Designing an antibody Fv against a HicB-like antitoxin

The target is a HicB-like antitoxin domain-containing protein from Pseudoramibacter alactolyticus, or possibly one domain of it. The site centers on a helix and the acidic loop leading into it, with neighboring strands alongside.

Target sequence: MSRQYSYPAVFDIHPTFFTITFPDLPIEPIRFAAEEIAESFDHAATVLGNYISESLIFGTPLPEPTPLTDLPLTSAQKGVMITISEVL

Starting design: VH: DVQLVESGGGLVQPGGSRKLSCAASGFTLIYYTMHWVRQAPEKGLEWVAYIAQYDIIEYYADTVKGRFTISRDNPKNTLFLQMTSLRSEDTAMYYCARGLEKRDFYRGGFDVWGAGTTVTVSS VL: DIQLTQSPASLAVSLGQRVTISCRASESVSKSGKNYLQWYQQKPGQPPKLLIYAASKLHSGVPARFSGSGSGTDFSLNIHPVEEDDIAMYFCQQSFTRPYTFGGGTKLEIK

A model of the two together, with the target as the first chain:
């Protein structure tokens, strides 16, 4: 049996690099070269999945995800929902 | 079947505008980086623009920056190239193409291409 | 911008022979063991078709007589044995950095 988990990720775009953050979770910012947009989605899903798995194992409460419409995004930022499936 | 079908080409005068469409079937556009690539007889293949997954970012070749806009309509699963201030050197066959993105190798080129639509810029 | 120079510009070979097409990049298109170099086949009146990605990886459905090699700035496409269906233009393309660029092409004919 698997369950889906979705959290917003914020892409903060600069000319030569970008970062990904998860506003609802205590995950360190992830930095990528500007060319690595495609690679970054797989990596963000992996980081989110690892955090969710650890939280389920240790019984850490998971916060409610913030809706994309509620994020205070600048013009250099883009919000995307990242969804992963965890097998229980 | 995965397929891309371009439309909207034709004859246009210098300084004119044209909007190209690319209808996708067999896959969902928003999950892929999508590209426009053009081919003129004497200039070969030239990458024009892309739009990243989830519309995160768009990039343009310097030769078209400020004149062309890439976009997509996700409900209609359709990619667009809005062209303005057209010049004779924009005359080409225009292809839309899907970026190959594998789990262990990203940015692997263009694995699906449409048949193309021709834009001719002539007085 | 990274320029890709293909050689030869054209060649004619007999059926069954081996063909090697060269692609030289003006700067490295490799990083961390990954080669951002592709090969395409284009027949008249058709769009390009992906043959090889990552310099040496065969795209799905492409016959095993196509192979690719190289790293850094020097890359090769190999066809052996050459068949009549291989009459086409061949292009290399880099995806290392924007703008993505293509080689000038190599025309393959059967004599």
């Amino acid at each position: 049996m698997s369950r889906q988990y979705s959290y917003p990720a914020v892409f903060d775009i600069h000319p030569t690099f970008f970062t990904i953050t998860f506003p609802d979770l205590p995950i360190e910012p992830i930095r990528f070269a500007a060319e690595e947009i495609a690679e970054s989605f797989d990596h963000a899903a992996t980081v989110l999945g690892n955090y969710i798995s650890e939280s389920l194992i240790f019984g850490t409460p998971l916060p409610e995800p913030t809706p994309l419409t509620d994020l205070p995004l600048t013009s250099a930022q883009k919000g995307v929902m990242i969804t992963i499936s965890e097998v229980l | 079947d995965v397929q891309l079908v371009e439309s909207g080409g034709g004859l246009v005068q210098p300084g004119g505008s044209r909007k190209l469409s690319c209808a996708a079937s067999g896959f969902t556009l928003i999950y892929y980086t999508m590209h426009w690539v053009r081919q003129a007889p004497e200039k070969g293949l030239e990458w024009v623009a892309y739009i990243a997954q989830y519309d995160i970012i768009e990039y343009y070749a310097d030769t078209v920056k400020g004149r062309f806009t890439i976009s997509r309509d996700n409900p209609k699963n359709t990619l667009f190239l809005q062209m303005t201030s057209l010049r004779s050197e924009d005359t080409a066959m225009y292809y839309c193409a899907r970026g190959l993105e594998k789990r262990d190798f990203y940015r692997g080129g263009f694995d699906v291409w449409g048949a193309g639509t021709t834009v001719t810029v002539s007085s | 911008d990274i320029q890709l120079t293909q050689s030869p510009a054209s060649l004619a070979v007999s059926l069954g022979q081996r063909v090697t097409i060269s692609c030289r990049a003006s700067e490295s298109v490799s990083k961390s063991g990954k080669n951002y170099l592709q090969w395409y086949q284009q027949k008249p009146g058709q769009p390009p078709k992906l043959l090889i990605y990552a310099a040496s990886k065969l795209h799905s459905g492409v016959p095993a007589r196509f192979s690719g090699s190289g790293s850094g700035t020097d890359f090769s496409l190999n066809i052996h044995p050459v068949e009549e269906d291989d009459i086409a233009m061949y292009f290399c393309q880099q995806s290392f950095t924007r703008p993505y660029t293509f080689g000038g092409g190599t025309k393959l004919e059967i004599k």

On the target, F11, I13, I37, A38, F41 and V80 offer nonpolar surface, while E35, E36, E39 and D42 carry negative charge. Binder residues are marked heavy or light, and unmarked residues belong to the target. Numbering runs sequentially along each chain and follows no antibody scheme.

All structures and binding changes here are computed predictions, not measurements. Each variant is made from the working design, the best so far, which changes only when a variant improves on it.

1. Is binding lost with heavy E101Y? No, it is predicted to be preserved. In CDR-H3, the glutamate rests against target A38, whereas the tyrosine hydrogen bonds to D42. The trade appears even, and the mutation is not kept.

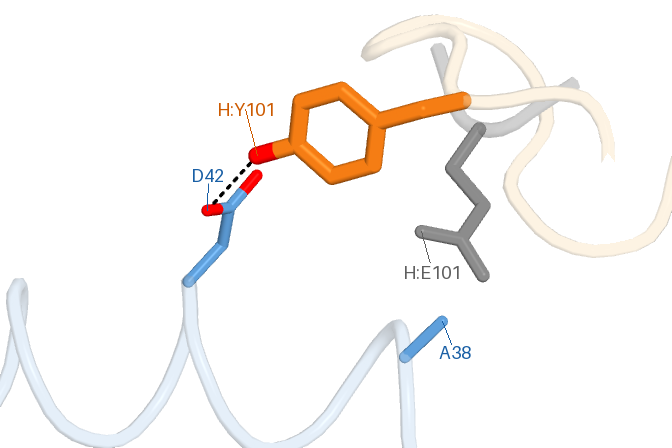
Heavy E101Y with target A38 and D42, showing the old side chain in gray, the new one in orange and target residues in blue. The close-ups each come from a single predicted structure, whose polar contacts are dashed; the text follows the consensus of the predictions, so the two can differ.

2. Is the heavy A52P variant a poorer binder than the working design? No, it is modelled as an equivalent binder. Proline in CDR-H2 sits against target I37, which alanine only grazes. However, heavy I57 loses its own contact with I37, which may cancel any gain.

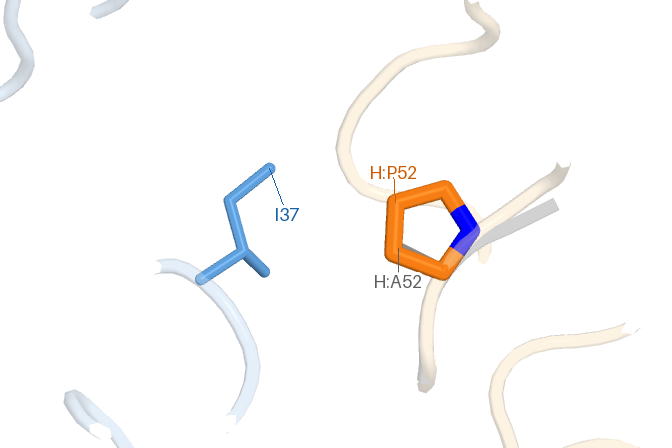
Heavy A52P with target I37.

3. Does heavy Y106E compromise recognition of the target? Yes, predicted recognition is compromised. This CDR-H3 tyrosine lies along A38, E39 and D42 and hydrogen bonds to D42. Glutamate retains only the contact with E39, a like charge, so lost packing and repulsion probably both contribute.

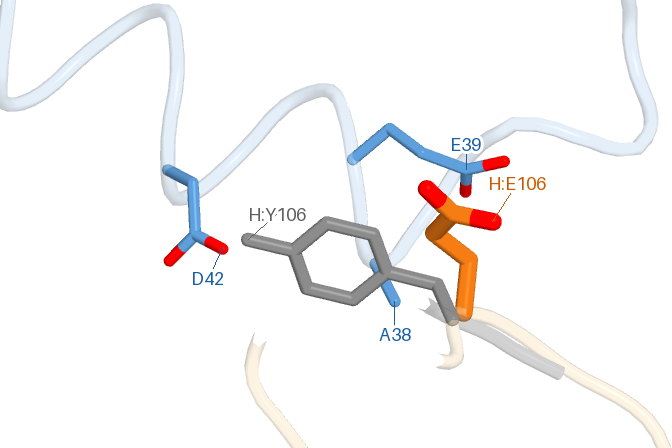
Heavy Y106E with target A38, E39 and D42.

4. Is binding lost with light T97V? No, computed binding holds. The CDR-L3 threonine hydrogen bonds to target E35, while valine, similar in size but lacking the hydroxyl, only brushes it. That bond seems to add little.

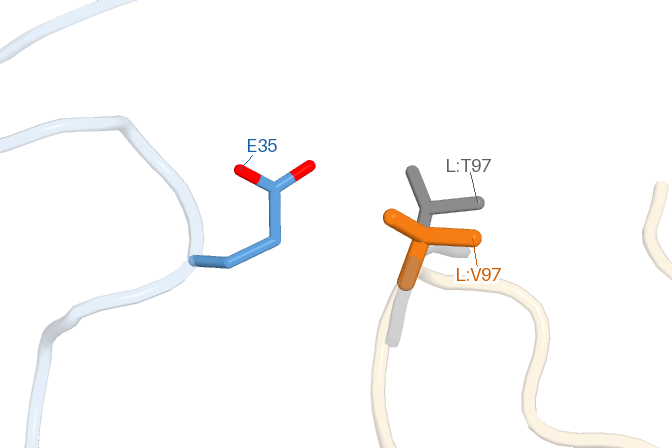
Light T97V with target E35.

5. Is the variant with heavy I57F/R107K and light R98T a poorer binder? Yes, it is predicted to be far poorer. Beforehand, heavy I57 contacts I37, light R98 contacts A34, and heavy R107 forms a salt bridge with E39 and a hydrogen bond to the E35 backbone. The variant cannot be placed reliably on the target, and this result alone cannot apportion the blame.

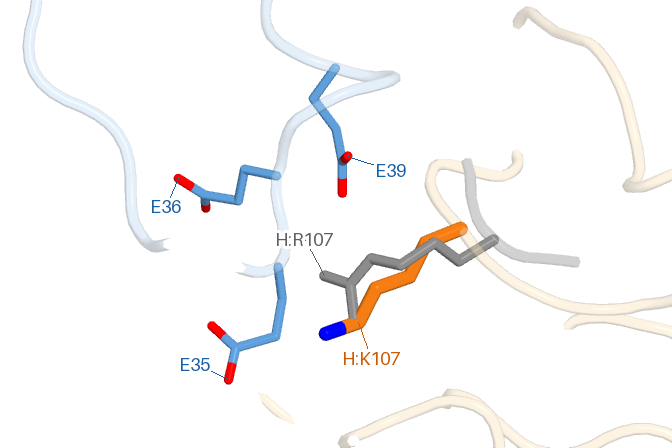
Heavy R107K, overlaid on the earlier design's pose, with target E35, E36 and E39.

6. Does light Y36H compromise recognition? No, modelled recognition is unaffected. The CDR-L1 tyrosine only skims target E39, and histidine makes no consistent contact, so there is apparently little to lose.

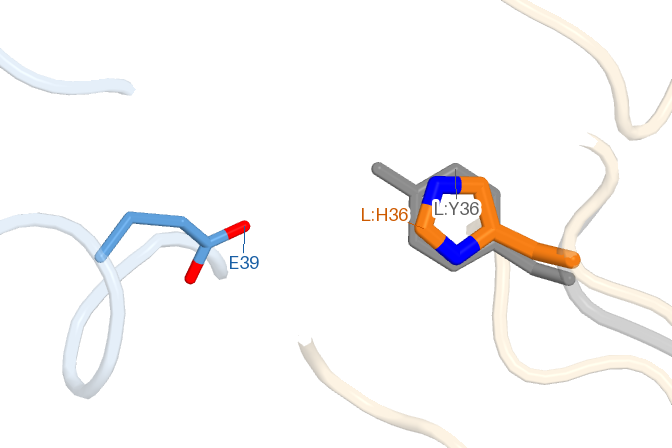
Light Y36H with target E39.

7. Is binding lost with heavy R107K alone? Yes, predicted binding declines sharply, leaving no dependable bound arrangement. Lysine keeps the positive charge in CDR-H3, so charge is evidently not enough. Arginine's longer reach and branched guanidinium group probably let it engage E39 and the E35 backbone together. This mutation could by itself account for the loss in variant 5.

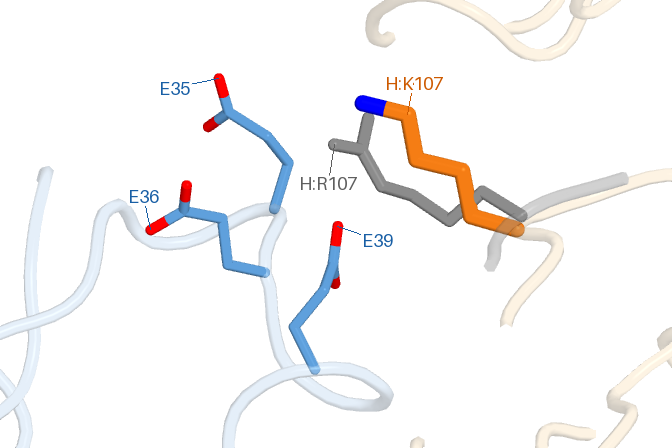
Heavy R107K with target E35, E36 and E39.

8. Is the heavy Y54V variant a poorer binder than the working design? Yes, it is expected to be much poorer. The CDR-H2 tyrosine lies against target F41 and V80, and with valine the Fv's placement becomes uncertain. A short, branched side chain likely cannot cover the nonpolar surface that the ring spans.

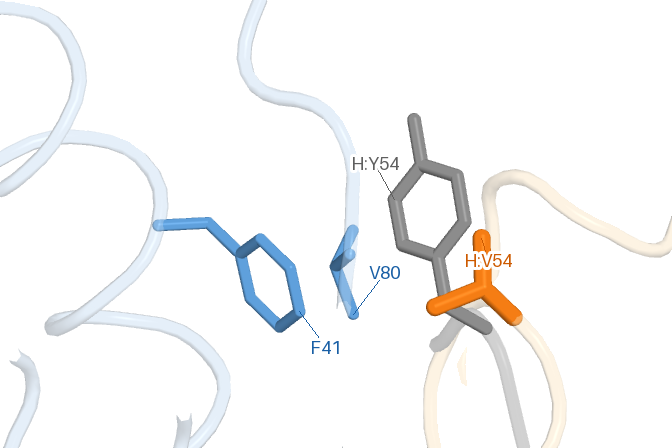
Heavy Y54V, overlaid on the earlier design's pose, with target F41 and V80.

9. Does heavy Q53Y compromise recognition? Yes, predicted recognition is severely compromised. The CDR-H2 glutamine fits against A38 and F41 on the target helix. Tyrosine may be too bulky and rigid for that space, though the variant yields no trustworthy complex to confirm it.

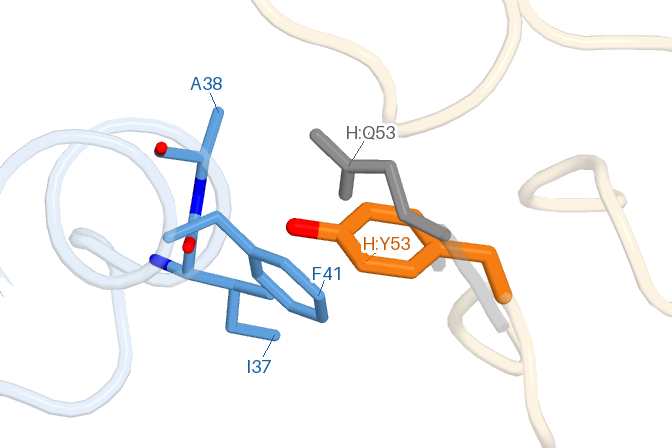
Heavy Q53Y with target I37, A38 and F41.

10. Is binding lost with heavy Y54G/E101Q and light F96Y? Yes, computed binding falls steeply, with no clear placement. Glycine removes the ring that meets F41 and V80, a plausible cause given variant 8. The mutations at heavy E101, against A38, and light F96, just reaching E35, cannot be judged separately.

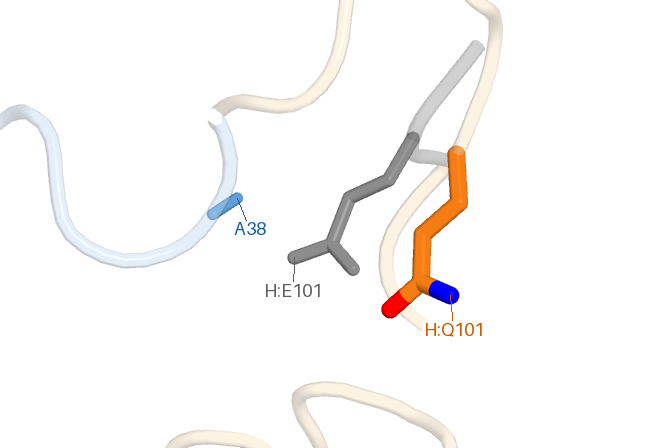
Heavy E101Q, overlaid on the earlier design's pose, with target A38.

11. Is the heavy I56L/I57A/R107V variant a poorer binder? Yes, it is modelled as far poorer, and its contacts cannot be assigned. In the working design, heavy I56 nestles among F11, F41, K78 and V80, and heavy I57 meets I37. Losing the arginine's bonds to E35 and E39 may be enough, so the cost of reshaping one isoleucine and shortening the other is unknown.

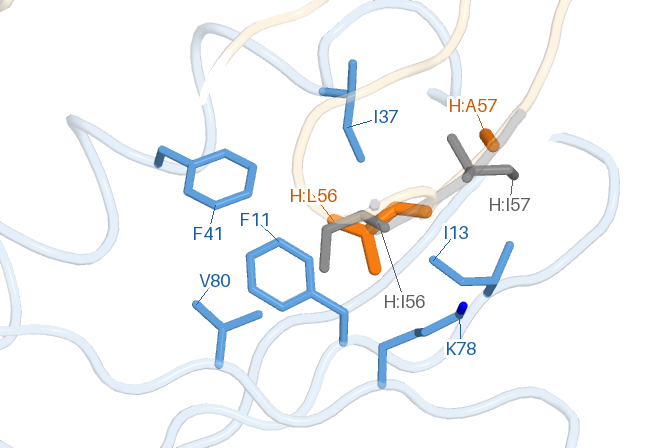
Heavy I56L/I57A with target F11, I13, I37, F41, K78 and V80.

12. Does light F96N/T97R/R98W compromise recognition? No, predicted recognition improves, and this becomes the working design. In CDR-L3, light W98 lies against E35, where the former arginine met A34. Light R97 gives up the threonine's hydrogen bond and, like light N96, only grazes E35. Elsewhere, heavy T33 gains contact with A38, heavy Q53 hydrogen bonds to the A38 backbone, and the heavy F105 backbone bonds to D42. The gain may come from a subtle reseating of the Fv, but no single mutation can be credited.

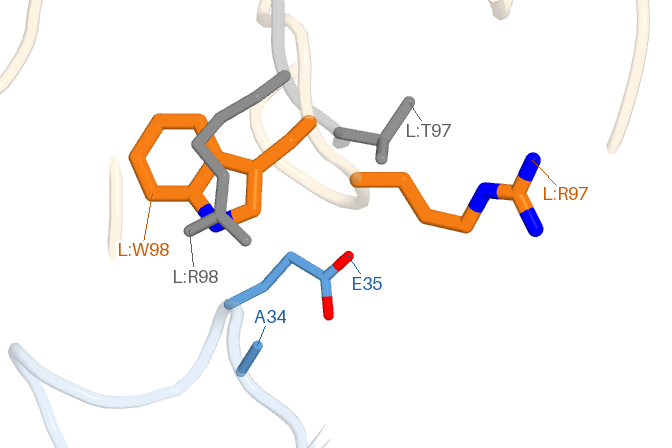
Light T97R/R98W with target A34 and E35.

13. Is binding lost with heavy T33D? No, it is predicted to strengthen, and the mutation joins the working design. The CDR-H1 aspartate touches A38 less than threonine does, so its own contacts do not explain the gain. Heavy R103 now meets A38 and light K31 forms a salt bridge with E35, while heavy Q53 releases A38 and heavy I56 releases I13. The benefit is probably indirect.

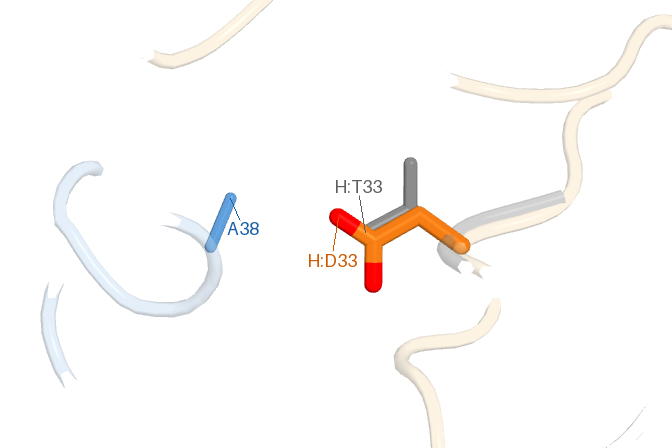
Heavy T33D with target A38.

14. Is the heavy Y54F variant a poorer binder than the working design? No, it is predicted to be equivalent, and tyrosine stays. Phenylalanine keeps the contacts with F41 and V80. Set beside the valine and glycine variants, this suggests that the ring matters and the hydroxyl is dispensable.

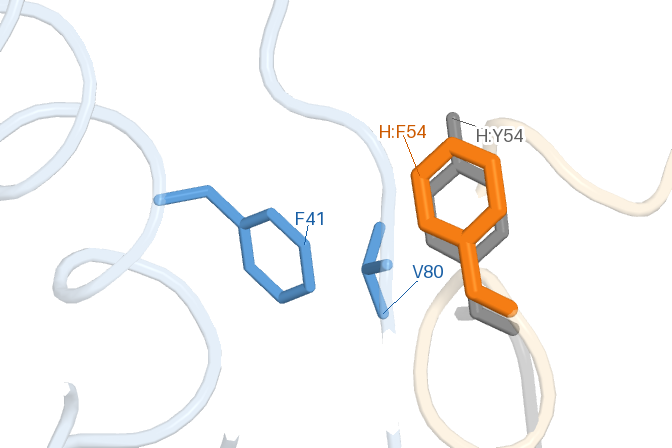
Heavy Y54F with target F41 and V80.

15. Does heavy Y59D compromise recognition? Yes, modelled recognition suffers. The CDR-H2 tyrosine only brushes A34, and aspartate has no lasting contact. Heavy A52 gains contact with I37 and heavy R107 with E36, but the salt bridge from light K31 to E35 disappears. That loss, or added negative charge near the acidic loop, may be responsible.

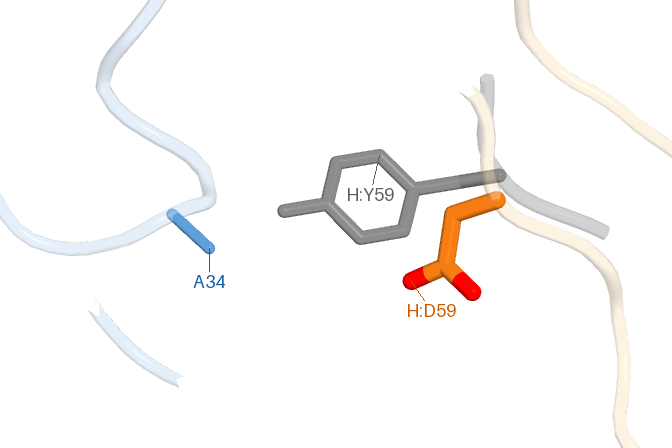
Heavy Y59D with target A34.

16. Is binding lost with heavy F105E? Yes, predicted binding declines. The CDR-H3 phenylalanine lies over D42 and H43. Glutamate keeps the backbone hydrogen bond to D42 and adds a bond to H43, but now sits against E39 and H43. Heavy R103 also leaves A38, while heavy I56 gains F41. Replacing a ring with an acid beside E39 likely costs more than the new bond returns.

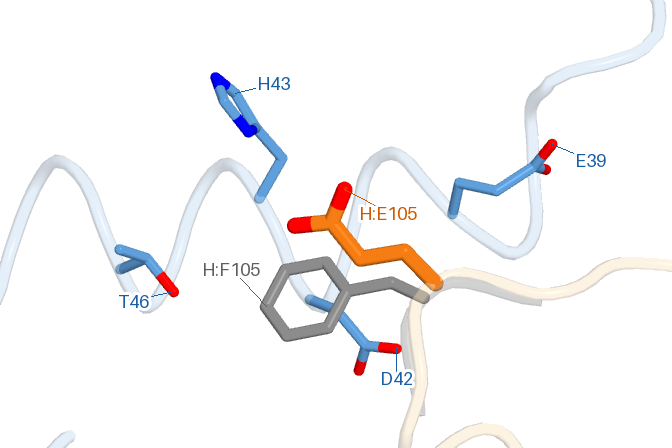
Heavy F105E with target E39, D42, H43 and T46.

17. Is the heavy Y50E/A52V/D55Y variant a poorer binder? Yes, it is computed to be far poorer, with no reliable position on the target. The original CDR-H2 residues make only glancing contacts: heavy Y50 with I37 and A38, heavy A52 with I37, and heavy D55 with K78. These do not explain so large a loss, which may reflect a change in loop shape.

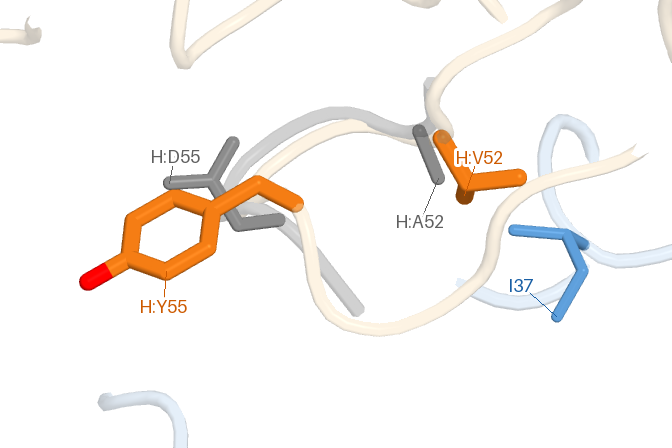
Heavy A52V/D55Y, overlaid on the earlier design's pose, with target I37.

18. Does heavy Y50V/R107H with light W98Y compromise recognition? Yes, predicted recognition is badly compromised, and the bound arrangement is uncertain. Beforehand, heavy Y50 skims I37 and A38, light W98 rests on E35, and heavy R107 contacts E35 and forms a salt bridge with E39. Histidine is shorter than arginine and mostly neutral, making it a likely cause, though the other mutations may contribute.

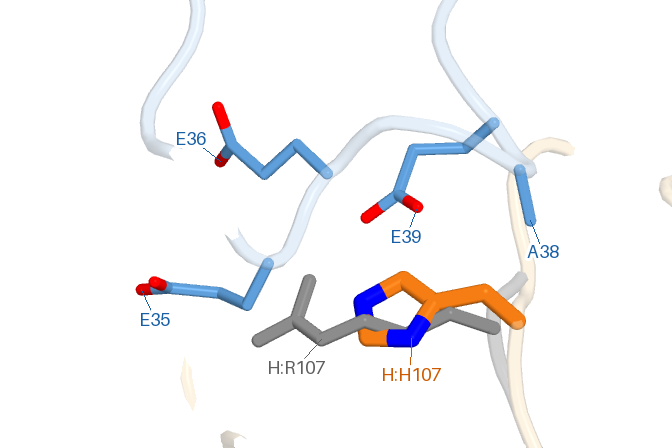
Heavy R107H, overlaid on the earlier design's pose, with target E35, E36, A38 and E39.

The best design is variant 13, which combines heavy T33D with light F96N/T97R/R98W. It is predicted to bind far better than the starting design, and its interface is modelled with confidence.

Final design: VH: DVQLVESGGGLVQPGGSRKLSCAASGFTLIYYDMHWVRQAPEKGLEWVAYIAQYDIIEYYADTVKGRFTISRDNPKNTLFLQMTSLRSEDTAMYYCARGLEKRDFYRGGFDVWGAGTTVTVSS VL: DIQLTQSPASLAVSLGQRVTISCRASESVSKSGKNYLQWYQQKPGQPPKLLIYAASKLHSGVPARFSGSGSGTDFSLNIHPVEEDDIAMYFCQQSNRWPYTFGGGTKLEIK

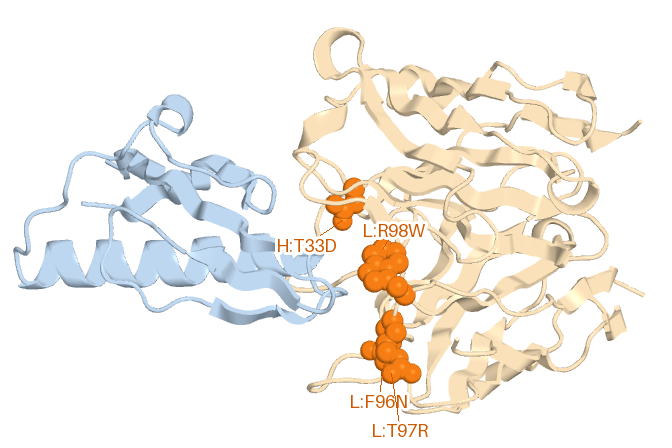
The whole final complex, with the target in pale blue, the binder in pale orange and side chains that differ from the start as orange spheres.

Against the target's nonpolar surface, the predictions favor a closely fitted CDR-H2. Heavy position 54 calls for an aromatic ring over F41 and V80, with glutamine preferred to tyrosine at heavy 53. Heavy I56 meets F11 and K78, and heavy I57 meets I13 and I37, although neither isoleucine is tested alone.

Along the acidic stretch, they favor arginine at heavy 107, paired with E39, and rings over glutamate at heavy 105 and 106. Light K31 forms salt bridges with E35 and E36, light W98 covers E35, and heavy R103 rests on A38.

The predictions argue against replacing heavy R107, even with lysine, removing the ring at heavy 54, or placing acids at heavy 59, 105 or 106. Negative charge has to be judged by position, however, since aspartate is favored at heavy 33, where it hardly meets the target.